Interviewer: What surface does the binder cover?

Designer: A patch of helix, loops and strand on a STAS/SEC14 domain-containing protein from Pontiella. The binder is an antibody Fv. Nothing here comes from an assay: structures and effects on binding alike are computed predictions.

Interviewer: The target sequence is: MYHIHENPDHLLVEFRRDFDYPMIQTIIHHETTMLEYPATNDIWLIGTHHADIRLGELESMVQEFQCRCPKDATRTKTAVVCDQGLTQAVIELWMAEAQKRVAFEMRMFKTLEEAEGWLGVAVAEVA

The starting antibody is: VH: QVQLVQSGAEVKKPGESLKISCKGSGYTFTNNGIGWVRQKPGKGLEWVGIIFPKKGYTRYSPSFQGLVTFSADKSSSTAYLQWSSLQASDTAIYYCARLMLGDNRNAFDVWGQGTTVTVSS VL: QSVLTQPPSASGTPGQRVTISCSGGSSNIGSNDVNWYQQLPATAPKLLIYNNDERPSGVSDRFSGSKSGTSASLAISGLQSVDEADYFCAAKDETDIQILFGGGTKLTVL

How do they meet?

Designer: H: and L: mark the antibody's heavy and light chains, target residues have no prefix, and numbering is sequential along each chain. Leu35 sits among hydrophobic side chains, including H:Trp47, H:Phe52, L:Ile97 and L:Ile99, while His29 and Thr33 hydrogen-bond to the light chain. Each step edits the parent, the best design so far.

Interviewer: What does H:Lys54Arg do?

Designer: This CDR-H2 lysine only grazes Pro8 and Asp9. With the edit, predicted affinity rises. Arginine rests against both and hydrogen-bonds to the Pro8 backbone, probably helped by its longer reach and additional donors. It joins the parent.

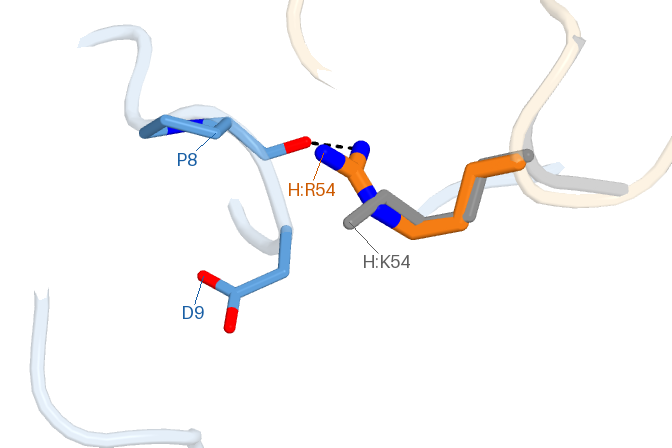
H:Lys54Arg beside Pro8 and Asp9, with the old side chain gray, the new one orange and target residues blue. In every panel, a dashed line is a polar contact in that particular model; some don't hold up in repeat predictions, and the text doesn't count them.

Interviewer: And H:Tyr57Pro, in the same loop?

Designer: The tyrosine lies against Glu36, Pro38 and Ala39. Proline comes out behind in the prediction. It keeps only Ala39, and although H:Arg59 gains a hydrogen bond to the Tyr37 backbone, the H:Asn104 backbone loses its bond to Glu6. Removing the broad ring likely costs packing, and proline may also constrain the loop.

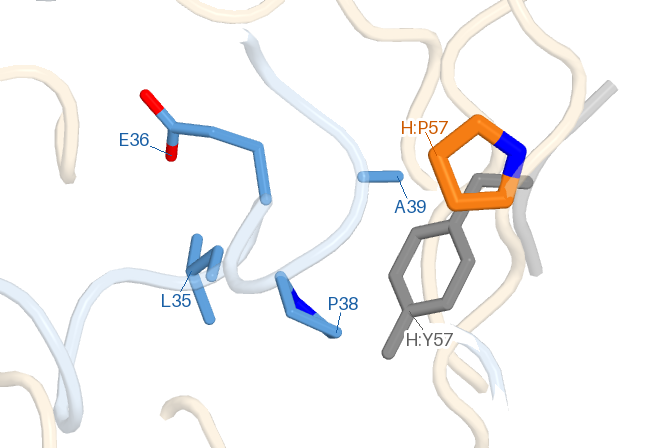
H:Tyr57Pro with Glu36, Pro38 and Ala39.

Interviewer: What about H:Gly102Ser together with L:Glu94Tyr?

Designer: The glycine, in CDR-H3, brushes Glu6. The glutamate, in CDR-L3, hydrogen-bonds to His29 and touches Thr33. The pair is predicted to diminish binding. Serine adds no contact, and tyrosine meets His29 and Thr33 without the hydrogen bond. H:Leu99 also leaves Leu35, and H:Asn104 loses its backbone bond to Glu6. The missing His29 bond may matter, but neither edit is isolated.

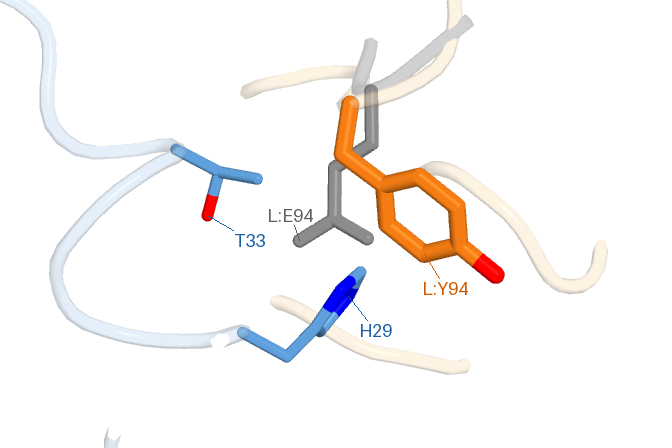
L:Glu94Tyr with His29 and Thr33.

Interviewer: How does L:Ser31Gly fare?

Designer: This CDR-L1 serine has no consistent contact with the target. Predicted affinity stays about level. Glycine makes none either, which likely explains the indifference, and the parent is unchanged.

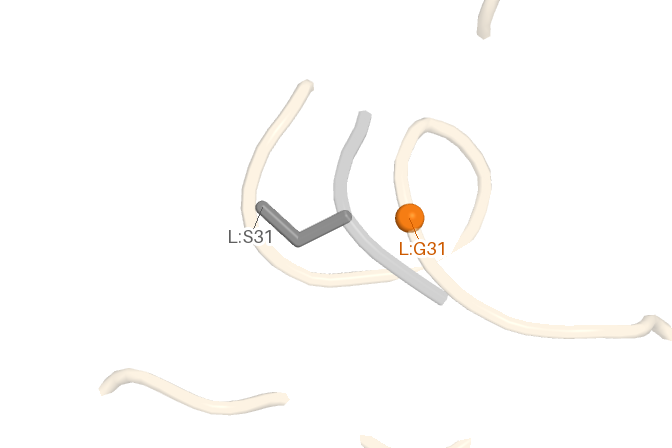
L:Ser31Gly, with no target residue near enough to draw.

Interviewer: Suppose H:Arg59Phe accompanies L:Glu94Tyr.

Designer: The CDR-H2 arginine leans on Leu35 and hydrogen-bonds to its backbone, while the glutamate meets His29 and Thr33. Predicted affinity falls sharply. The antibody cannot be placed reliably, so its new contacts are unknown. Phenylalanine cannot supply arginine's hydrogen bond, and losing polar anchors on both chains may be too much.

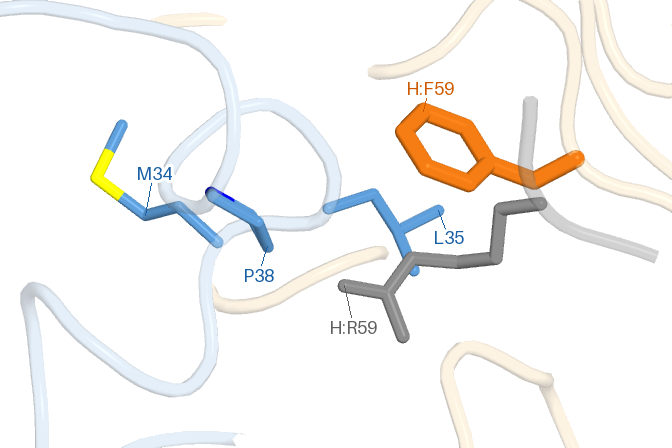
H:Arg59Phe with Met34, Leu35 and Pro38.

Interviewer: What happens with H:Arg54Leu and L:Glu94Thr?

Designer: The arginine touches Pro8 and Asp9 and bonds to the Pro8 backbone; the glutamate bonds to His29 and touches Thr33. The modelled interface deteriorates. Leucine retains only Asp9, and threonine only Thr33. Each gives up a hydrogen bond, so either or both could be responsible.

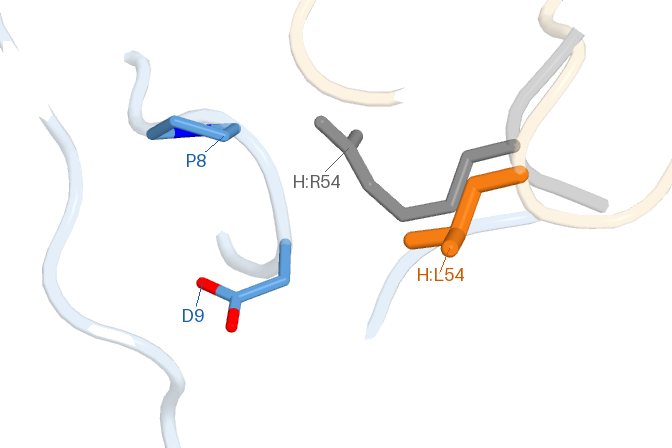
H:Arg54Leu with Pro8 and Asp9.

Interviewer: And L:Ile97Val?

Designer: This CDR-L3 isoleucine sits against Thr33 and Leu35. Valine comes out behind in the prediction. It touches the same residues, and H:Asn104 even gains a hydrogen bond to His30, so the contacts don't explain the result. Perhaps the smaller side chain fills the space less well.

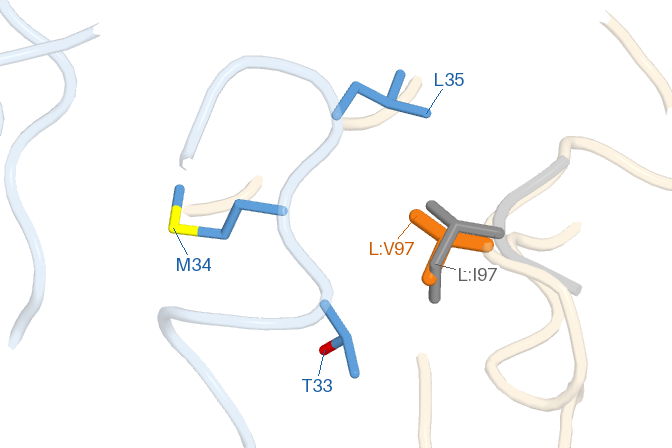
L:Ile97Val with Thr33, Met34 and Leu35.

Interviewer: What does H:Thr28Lys do?

Designer: The threonine, in CDR-H1, has no regular partner on the target. Predicted binding is essentially unchanged. Lysine finds no partner either, so its charge seems to go unused, and the parent keeps threonine.

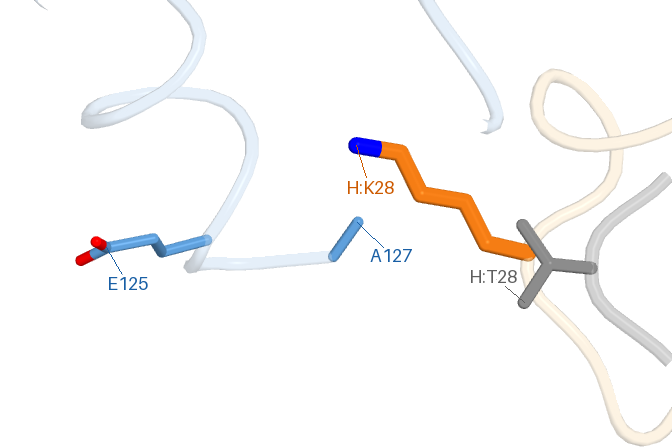
H:Thr28Lys with Glu125 and Ala127.

Interviewer: How about H:Lys55Gln with L:Ser31Gly?

Designer: The CDR-H2 lysine hydrogen-bonds to the Ala39 backbone, and the serine has no lasting contact. This step comes out ahead in the prediction, and both edits enter the parent. Glutamine keeps the bond and also nestles against Ala39, although H:Leu99 loses Leu35. Glycine still has no partner and made little difference alone, so the gain probably comes from the neutral amide's closer fit.

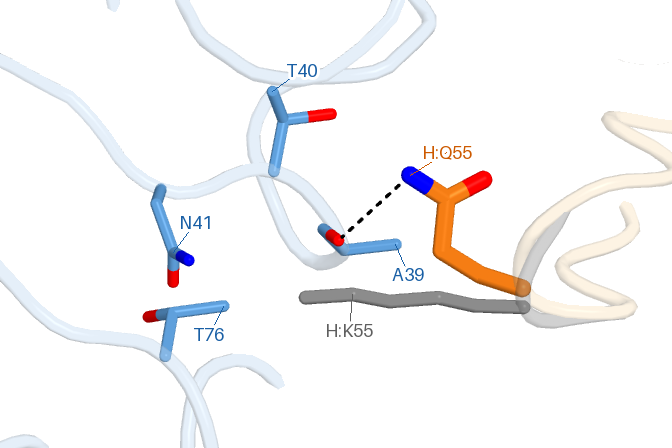
H:Lys55Gln with Ala39, Thr40, Asn41 and Thr76.

Interviewer: What follows from H:Asn104His plus L:Glu94His?

Designer: In this parent, the CDR-H3 asparagine just skims Glu6, and the glutamate still bonds to His29 and touches Thr33. Predicted affinity falls. H:His104 likewise skims Glu6, while L:His94 contacts His29 and Thr33 without the bond. Packing also disappears between H:Arg59 and Leu35, and between H:Leu101 and Pro8. His29 may prefer a carboxylate partner, though the paired edit leaves that uncertain.

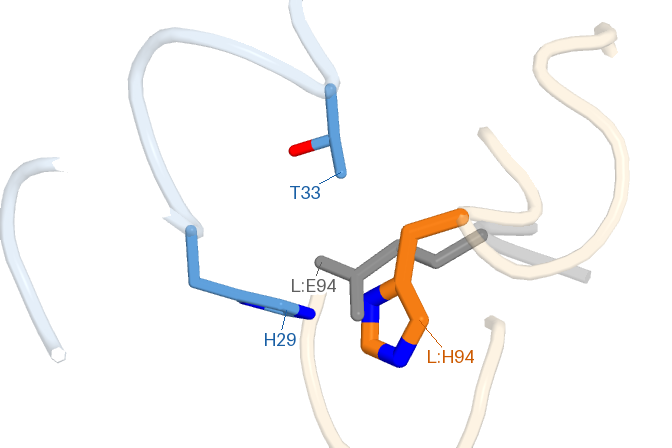
L:Glu94His with His29 and Thr33.

Interviewer: And H:Tyr57Phe?

Designer: The tyrosine now covers Pro38 and Ala39 and hydrogen-bonds to Asp72. The prediction is roughly a tie, so tyrosine stays. Phenylalanine loses the bond but keeps the packing, and H:Leu99 regains Leu35. Taken with the proline result, this suggests that the ring matters more than its hydroxyl.

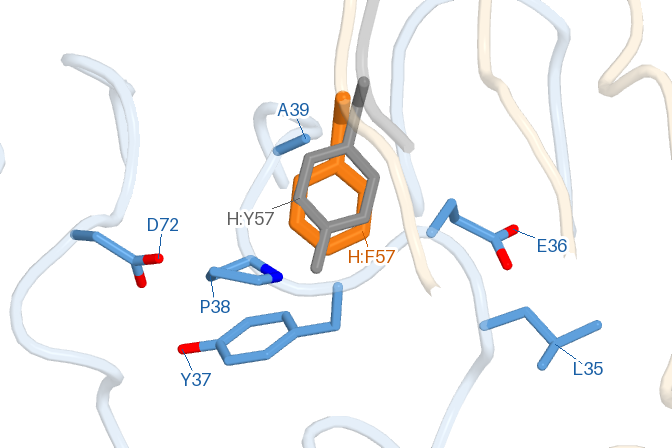
H:Tyr57Phe with Pro38, Ala39 and Asp72.

Interviewer: What about H:Gly102Asn and H:Asn106Met, both in CDR-H3?

Designer: The glycine lightly touches Glu6, as the asparagine does Leu35. Together the edits are predicted to diminish binding. H:Asn102 still only brushes Glu6, while methionine presses against Met34 and Leu35. H:Ile50 gains packing with Leu35 and H:Arg54 with Pro8, but H:Leu101 loses Pro8, and H:Gln55 swaps its Ala39 backbone bond for one to Thr40. These mixed changes offer no clear explanation. The loop may need glycine's flexibility, but neither replacement of it is tried alone.

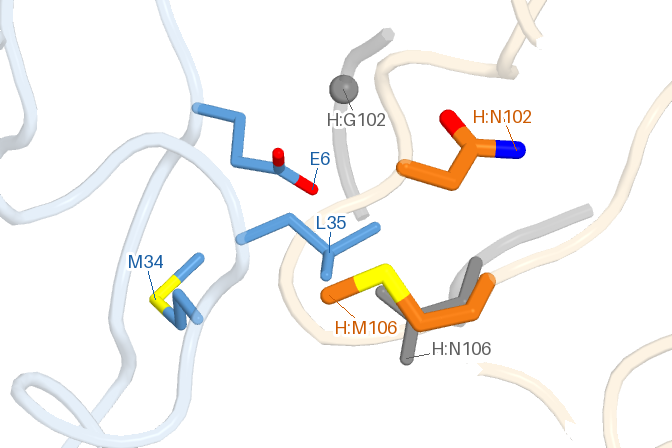
H:Asn106Met and H:Gly102Asn with Glu6, Met34 and Leu35.

Interviewer: How does H:Phe52Asn fare?

Designer: This CDR-H2 ring lies against Leu35 and Glu36. With asparagine, the modelled interface deteriorates. It touches Glu36 and Ala39 but loses Leu35. H:Tyr57 adds contacts with Glu36 and Tyr37, including a bond to the latter's backbone, yet these apparently cannot replace the hydrophobic cover over Leu35.

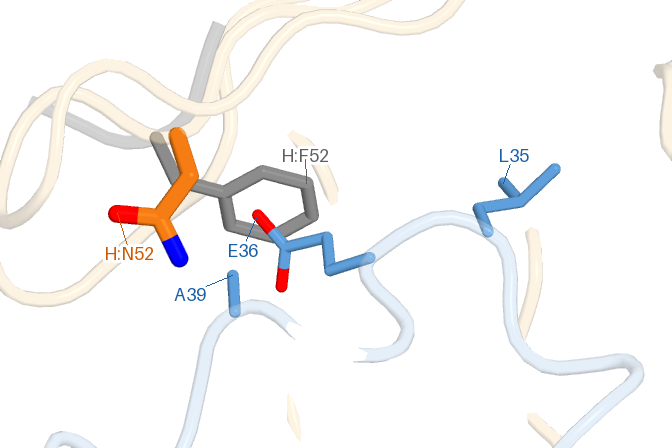
H:Phe52Asn with Leu35, Glu36 and Ala39.

Interviewer: And L:Lys92Tyr?

Designer: The CDR-L3 lysine hydrogen-bonds to the Thr33 backbone. The edit is predicted to boost binding and joins the parent. Tyrosine gives up that bond to lie against Thr33 and Leu35, and the antibody shifts. H:Arg59 leaves Leu35 for a salt bridge with Asp72, H:Tyr57 rests on Asp72, and H:Leu99 returns to Leu35, while L:Ile97 loses Thr33. A ring plausibly suits this hydrophobic spot better than a charge, though the rearrangement may contribute too.

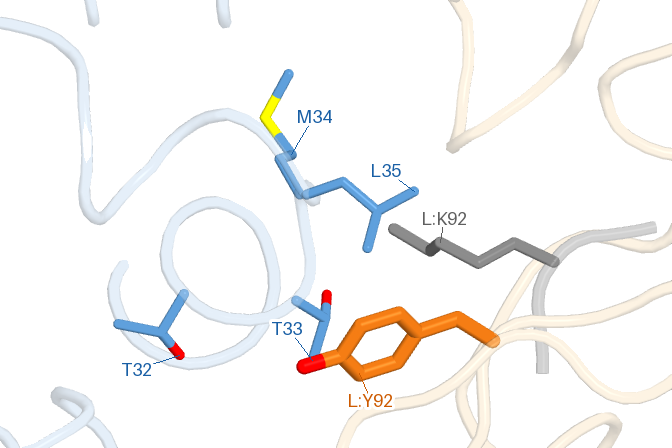
L:Lys92Tyr with Thr32, Thr33, Met34 and Leu35.

Interviewer: Which design is best overall?

Designer: The one carrying H:Lys54Arg, H:Lys55Gln, L:Ser31Gly and L:Lys92Tyr. It comes out far ahead of the start in the prediction, with a confidently modelled interface.

Its sequence is: VH: QVQLVQSGAEVKKPGESLKISCKGSGYTFTNNGIGWVRQKPGKGLEWVGIIFPRQGYTRYSPSFQGLVTFSADKSSSTAYLQWSSLQASDTAIYYCARLMLGDNRNAFDVWGQGTTVTVSS VL: QSVLTQPPSASGTPGQRVTISCSGGSSNIGGNDVNWYQQLPATAPKLLIYNNDERPSGVSDRFSGSKSGTSASLAISGLQSVDEADYFCAAYDETDIQILFGGGTKLTVL

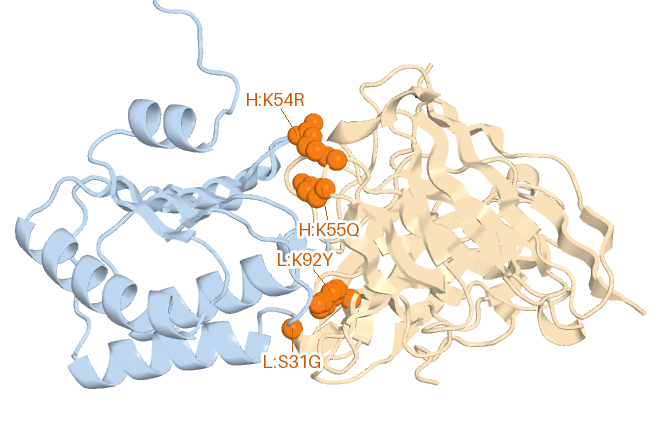
The whole final complex, with the target pale blue, the binder pale orange and side chains that differ from the start as orange spheres.

Interviewer: So what does this target want from a binder?

Designer: The predictions favor a hydrophobic enclosure around Leu35, with aromatic rings at H:52 and L:92 and isoleucine over valine at L:97. Another ring at H:57, tyrosine or phenylalanine, covers Pro38 and Ala39.

Around that core, they favor polar side chains that reach the target's backbone: H:Arg54 for Pro8 and H:Gln55 for Ala39. L:Glu94, which bonds to His29 and forms a salt bridge with Arg68 in the final model, also looks worth keeping, as does H:Arg59 opposite Asp72, although both are only replaced in paired edits.

They argue against removing the rings, trimming the side chains that cover Leu35, or replacing several polar anchors at once. Edits at H:28 and L:31, which lack consistent target contacts, make little predicted difference on their own.